# Designing a minibinder against a phage gp6-like connector protein

A tyrosine stands on a loop at this site, offering both an aromatic ring and a hydrogen-bonding hydroxyl beside a stretch of helical surface. It belongs to the target, a phage gp6-like head-tail connector protein. The starting binder had 64 residues arranged in two helices.

Target sequence: MDKEHIVNQVKLLIPNNNENPDYDKIIDFTVDKIMNDIANYCNIPIDELPNELSTVVVNMTVQAIKVNGFLDGESATNIQSLNEGDTSVTFKPMSDIYLALQGLNPITDNYTNILNNFRRLPE

Starting binder: SEKEAQLESFLEEVINLLRLLIKMYKKAKGNEEKRKQIRRDIIQTMLFFIDVIEELEEEEKKEQ

A model of the two together, with the target as the first chain:
Amino acid sequence: MDKEHIVNQVKLLIPNNNENPDYDKIIDFTVDKIMNDIANYCNIPIDELPNELSTVVVNMTVQAIKVNGFLDGESATNIQSLNEGDTSVTFKPMSDIYLALQGLNPITDNYTNILNNFRRLPE
Amino acid sequence: SEKEAQLESFLEEVINLLRLLIKMYKKAKGNEEKRKQIRRDIIQTMLFFIDVIEELEEEEKKEQ
């Protein structure tokens, strides 16, 4: 499975419209989390994951980012600086994103029947 | 554009996943719990297909 292909496809669907300085890290960590969870579920080394699962990884990654608001920002406008047109945006700190990723369980009811087709048993 | 070509190729990949899900759905005849789970995955994949179409539409607007 080609991680760079997956990251590129995620970026096609989630552009950095809010100019989050951690955009690349958030995409990269989320893809890693999803790929690792699938690899563990299937008992497949991460570098041997079948290409047939690439679209599943992209879908799960996009949903995880959107549902949890990992890239969302909060706008703050200083009332005394309205004439300056200055608006500040506050993003979630990476420590919160990392903690949310560790608690994420993306596979519970998502694509388990497809994943079961690729599961390996120890030989 | 390059982004348009990438999105078009991505649509084909989503269709391939949907074809696989439909094949699995047909094979699960008689197992209602499994068919229910696969129907959820089909719906999720169709919503994902719509997301890709909407992004392709937005990209085409930028080239006007």

Nothing was measured in the lab: every structure and outcome here was computed by a model. Each candidate was made from the best design so far and compared with it. All swaps were in the binder.

## 1. Positions 17 and 51

The first candidate changed leucine 17 to glutamine and aspartate 51 to glutamate. Leu17, on the first helix, lay against the target's Thr55, Val56 and Tyr111, while Asp51, on the second, grazed its Leu13, Gln63 and Lys66.

The pair was predicted to bind far worse, and the model could not place it reliably. A polar amide may suit Leu17's largely nonpolar surroundings poorly, but neither swap was tested alone.

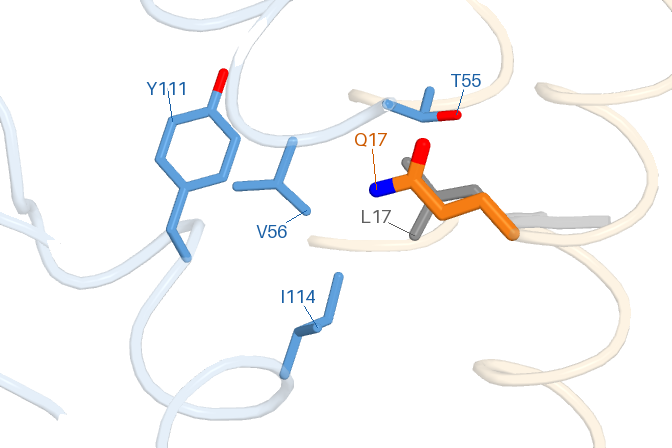
Leucine 17 to glutamine near the target's Thr55, Val56, Tyr111 and Ile114, with the old side chain gray, the new one orange and target residues blue. These views use one predicted model apiece and draw its polar contacts as dashes; a bond that most other predictions lack is treated as absent in the text.

## 2. Position 44

Glutamine 44 to alanine shortened a second-helix side chain that rested on the target's Tyr111.

This swap was expected to reduce affinity. Ala44 touched the target's Asn110 and Tyr111, while the binder's Phe48 lost contact with the target's Val62. A methyl group may cover the tyrosine less fully, though the contacts leave the cause uncertain.

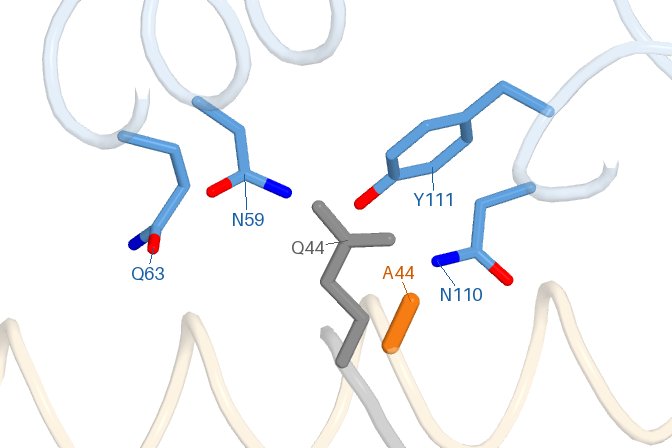
Glutamine 44 to alanine, with the target's Asn59, Gln63, Asn110 and Tyr111.

## 3. Position 14

Valine 14 to asparagine altered a first-helix residue that only brushed the target's Thr55.

By the model, this candidate was much less likely to bind, and no dependable complex emerged. So light a contact hardly explains that. Valine's size and shape may matter for seating the helix.

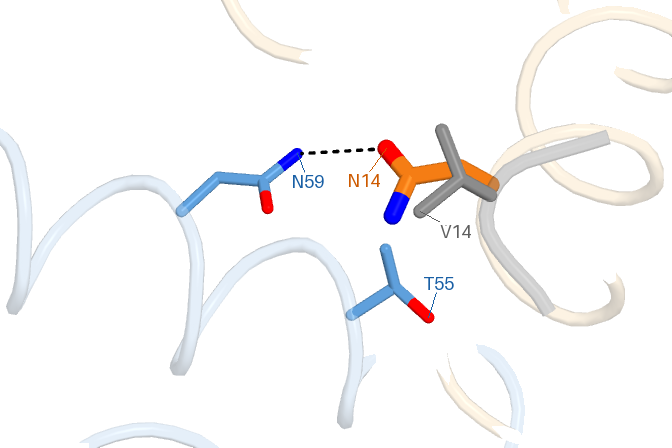
Valine 14 to asparagine, with the target's Thr55 and Asn59.

## 4. Position 7

Early in the first helix, leucine 7 to phenylalanine enlarged a side chain that leaned on the target's Leu12.

The swap was computed to be favorable and was carried forward. Phe7 still met Leu12, probably giving it a broader nonpolar face. Elsewhere, the binder's Leu20 reached the target's Phe118, and its Phe48 lost the target's Val62.

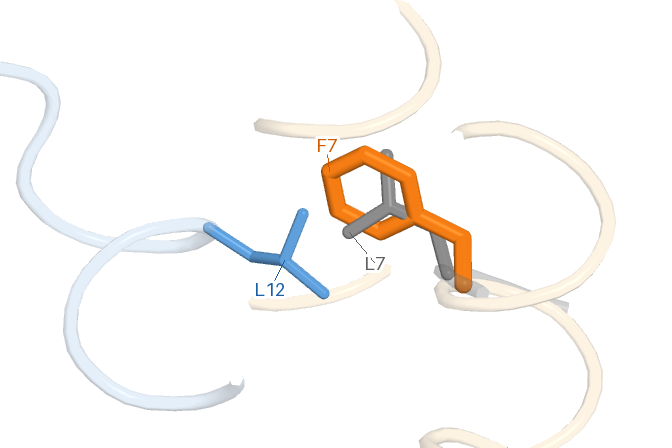
Leucine 7 to phenylalanine, with the target's Leu12.

## 5. Position 48

Phenylalanine 48 to serine removed a second-helix ring nestled among the target's Leu13, Thr55, Val58 and Asn59.

A large drop in affinity was expected, and the binder's position became uncertain. Small, polar serine presumably could not fill the space or shield the target's nonpolar groups from water.

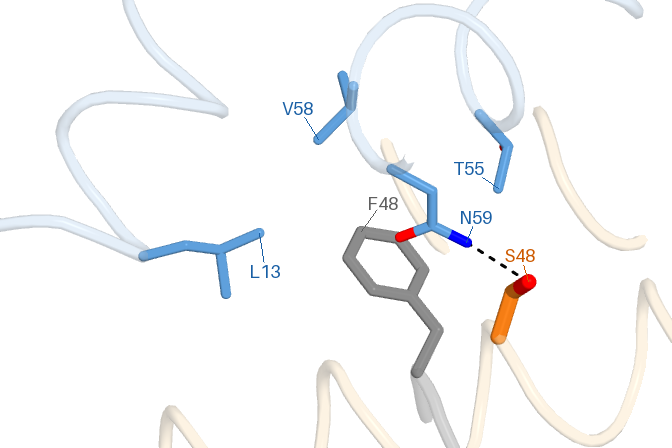
Phenylalanine 48 to serine, with the target's Leu13, Thr55, Val58 and Asn59.

## 6. Positions 14 and 51

This candidate combined valine 14 to leucine with aspartate 51 to leucine. Val14 now sat against the target's Thr55, and Asp51 skimmed its Leu13 and Gln63.

The combination was computed to be strongly unfavorable. Leu14 kept the Thr55 contact, and Leu51 met the target's Lys66. The binder's Phe10 and Glu13 also reached Thr55, and its Arg40 formed a salt bridge with the target's Asp109. However, its Leu20 lost the target's Phe118, and its Phe48 lost Thr55. Extra bulk may have shifted the helices, though either swap could be responsible.

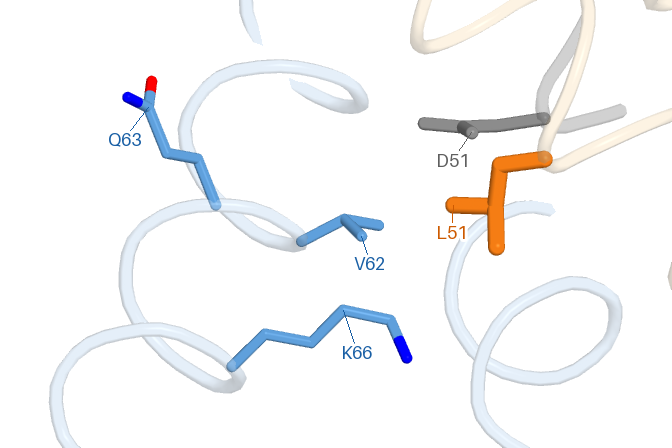
Aspartate 51 to leucine, with the target's Val62, Gln63 and Lys66.

## 7. Positions 10 and 41

Phenylalanine 10 to serine was paired with aspartate 41 to alanine. Phe10, on the first helix, touched the target's Gln9, Leu13 and Val58. Asp41, on the second, lay against the target's Tyr111 and hydrogen-bonded to its backbone.

The model rated this candidate far less likely to bind and found no trustworthy arrangement. Losing the nonpolar cover, the hydrogen bond or both could account for that.

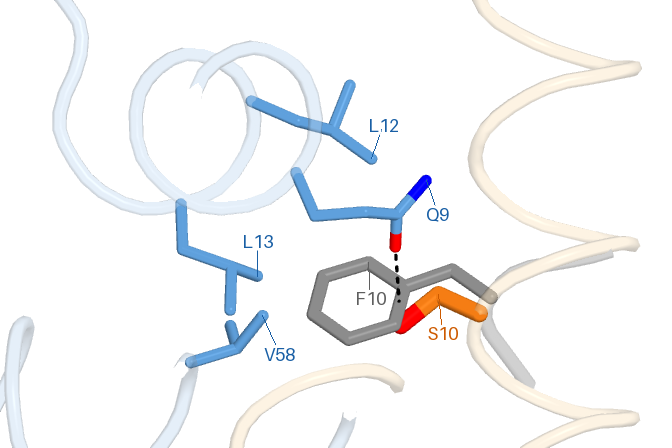
Phenylalanine 10 to serine, with the target's Gln9, Leu12, Leu13 and Val58.

## 8. Position 55

Late in the second helix, glutamate 55 to isoleucine replaced a charged residue lying against the target's Leu13.

Binding was predicted to be worse. Ile55 still touched Leu13, and the binder's Gln6 and Leu17 gained contacts with the target's Leu12 and Ile114, respectively. These gains do not explain the result, but a bulky, branched side chain may fit awkwardly here.

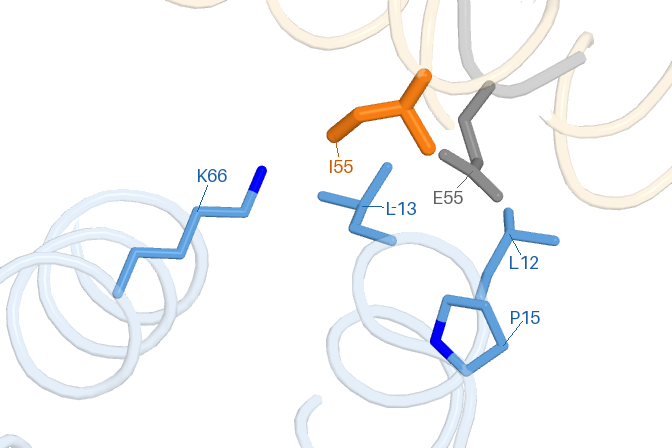
Glutamate 55 to isoleucine, with the target's Leu12, Leu13, Pro15 and Lys66.

## 9. Positions 21 and 55

Leucine 21 to glutamine came together with glutamate 55 to serine. Leu21, on the first helix, contacted the target's Ile114, and Glu55 contacted its Leu13.

Together they were expected to enhance affinity, and both were kept. Gln21 only grazed the target's Tyr111, and Ser55 its Leu12 and Leu13. Lighter contact may have let neighboring residues settle, but the credit cannot be assigned to either swap.

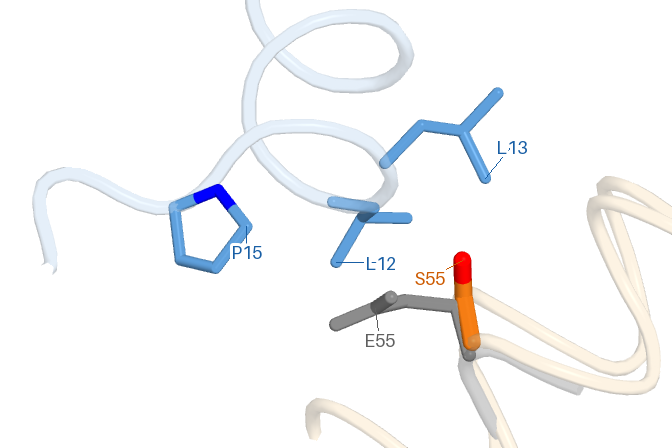
Glutamate 55 to serine, with the target's Leu12, Leu13 and Pro15.

## 10. Position 10

Phenylalanine 10 to leucine trimmed the side chain facing the target's Gln9, Leu13 and Val58.

This candidate was predicted to bind better and became the best design so far. Leu10 kept Gln9 and Leu13 but gave up Val58. The binder's Lys3 and Gln6 met the target's Leu12, and its Asp41 gained a hydrogen bond to the backbone of the target's Asn113. Leucine, smaller yet still nonpolar, plausibly let the binder sit closer.

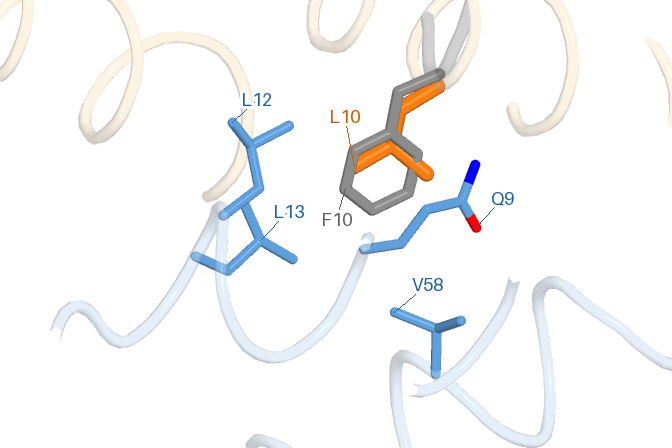
Phenylalanine 10 to leucine, with the target's Gln9, Leu12, Leu13 and Val58.

## 11. Positions 6 and 24

Glutamine 6 to methionine and methionine 24 to leucine changed opposite ends of the first helix. Gln6 touched the target's Leu12, and Met24 its Asn113, Ile114 and Asn117.

Predicted binding was about the same, and neither swap was kept. Met6 added the target's Asn8, while Leu24 lost Asn113, as did the hydrogen bond from the binder's Asp41. These changes may have been minor or offsetting.

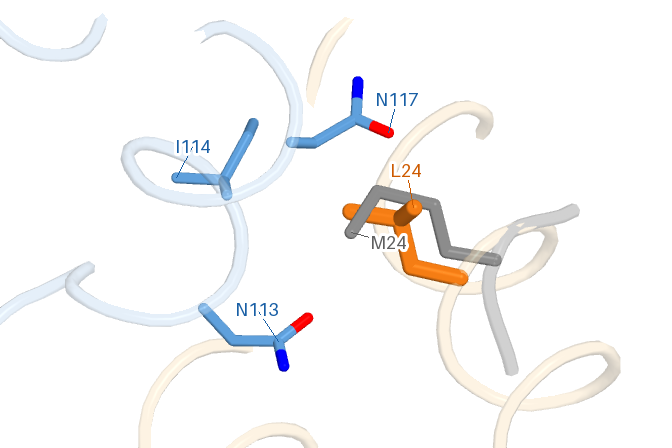
Methionine 24 to leucine, with the target's Asn113, Ile114 and Asn117.

## 12. Position 13

Glutamate 13 to aspartate shortened a first-helix side chain that hydrogen-bonded to the target's His5 and Gln9.

The model found this candidate less likely to bind. Asp13 merely brushed the target's Gln9 and Thr55. The binder's Gln37 gained a hydrogen bond to the target's Asn113, while its Asp41 lost one. With the charge unchanged, the likely problem was reach.

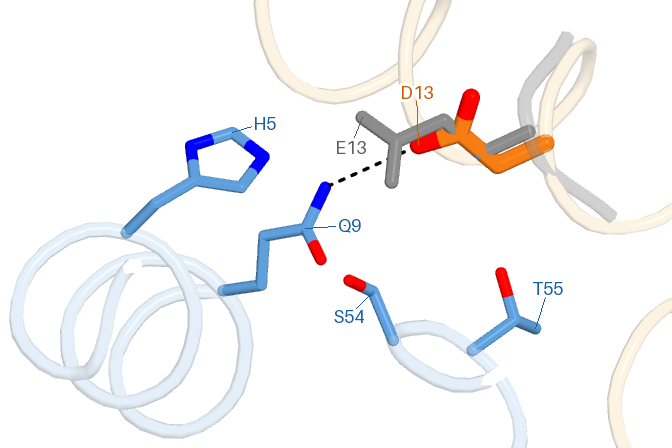
Glutamate 13 to aspartate, with the target's His5, Gln9, Ser54 and Thr55.

## 13. Position 62

Near the end of the second helix, lysine 62 to alanine removed a hydrogen bond to Asn17, on a target loop.

Affinity was expected to stay much the same, and lysine was retained. Ala62 made no lasting contact with the target. A peripheral hydrogen bond probably adds little when water can replace it.

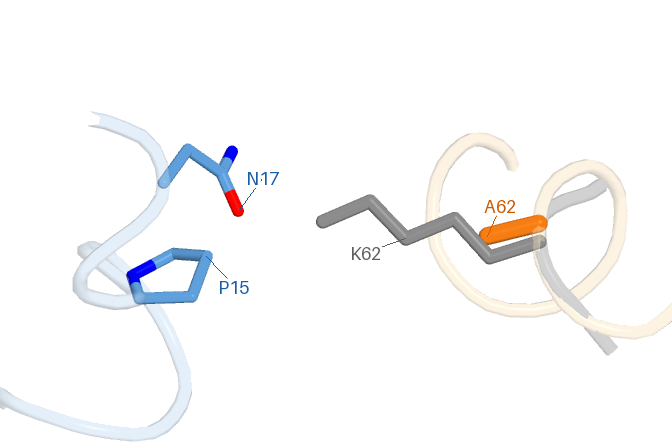
Lysine 62 to alanine, with the target's Pro15 and Asn17.

## 14. Position 24

Methionine 24 to leucine was tried alone, replacing the side chain that lay along the target's Asn113, Ile114 and Asn117.

The swap was computed to be roughly neutral and was not kept. Leu24 held Ile114 and Asn117, and the binder's Asp41 again lost its bond to Asn113. Either nonpolar side chain seemed adequate here.

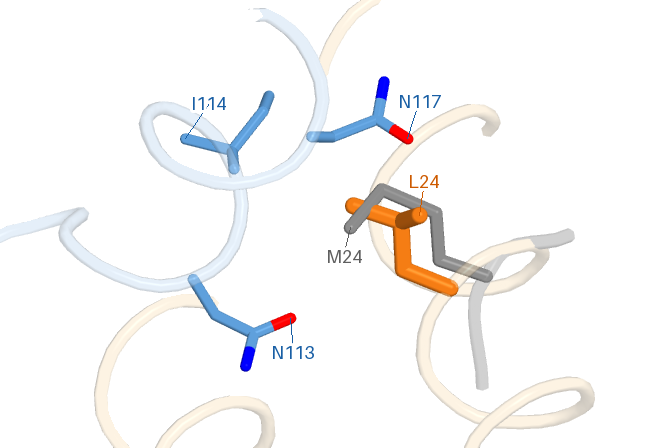
Methionine 24 to leucine as a single swap, with the target's Asn113, Ile114 and Asn117.

## 15. Positions 44 and 55

Glutamine 44 to alanine returned, now with serine 55 to alanine. Gln44 rested on the target's Tyr111, and Ser55 lightly touched its Leu13.

This candidate was about as likely to bind, by the model, and was set aside. Ala44 met the target's Asn110 and Tyr111, Ala55 sat against its Leu13, and the binder's Lys3 lost the target's Leu12. Ala44 had been unfavorable alone, so either Ala55 or the swaps adopted since may have compensated.

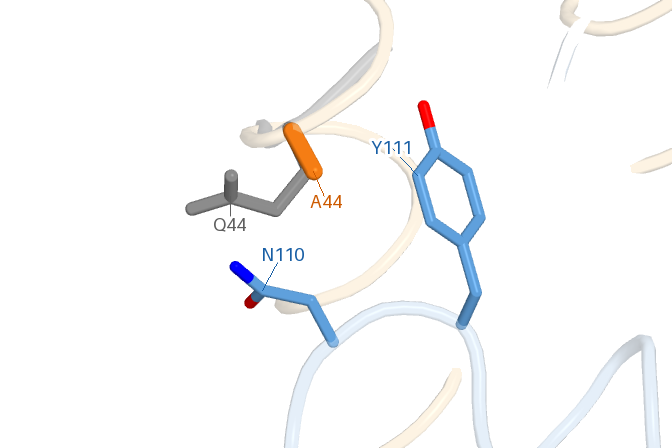
Glutamine 44 to alanine, with the target's Asn110 and Tyr111.

## 16. Positions 13 and 55

Glutamate 13 to tyrosine was combined with serine 55 to leucine. Glu13 hydrogen-bonded to the target's His5 and Gln9, and Ser55 grazed its Leu13.

Far worse binding was predicted, with no reliable placement on the target. Losing the carboxylate and adding bulk at position 55 were both plausible causes, each echoing an earlier candidate.

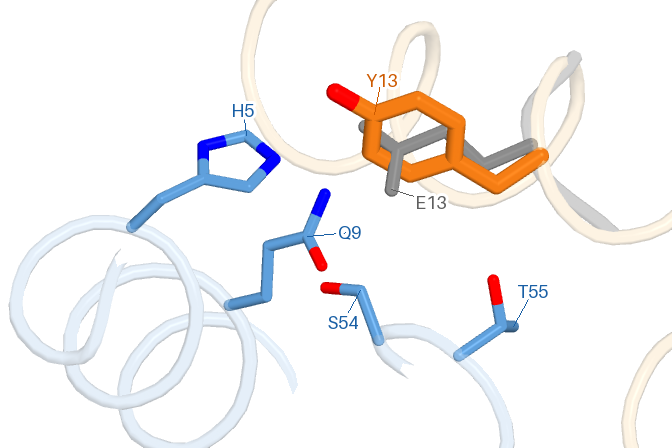
Glutamate 13 to tyrosine, laid onto the earlier design's pose, with the target's His5, Gln9, Ser54 and Thr55.

## What the predictions favor for this target

Candidate 10 was the best overall, carrying Phe7, Leu10, Gln21 and Ser55. It was predicted to bind far better than the starting design, and the model was confident in its interface.

Final binder: SEKEAQFESLLEEVINLLRLQIKMYKKAKGNEEKRKQIRRDIIQTMLFFIDVIESLEEEEKKEQ

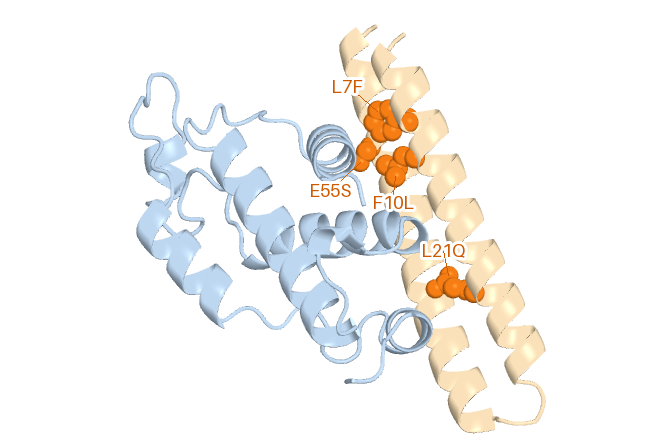
The final complex, with the target pale blue, the binder pale orange and side chains that differ from the start as orange spheres.

The predictions favored nonpolar cover of the right size over the target's Leu12, Leu13, Thr55 and Val58. In the binder, that meant phenylalanine at 7 and 48, leucine at 10 and valine at 14. Leu17, Leu20 and methionine or leucine at 24 extended this surface toward the target's Val56, Ile114 and Phe118, though Leu17 was never changed alone and Leu20 was untested.

Among polar contacts, the model preferred the binder's Glu13, long enough to reach the target's His5 and Gln9. The binder's Asp41, Gln44 and Thr45 gathered around the target's Tyr111, with weaker evidence for their individual roles. The binder's Lys62 appeared dispensable.

The predictions argued against serine at binder position 48, asparagine at 14 and a shorter acid at 13. They also leaned toward a small residue at 55 and away from bulky nonpolar ones. Both candidates that replaced Asp51 fared much worse, although each carried another swap.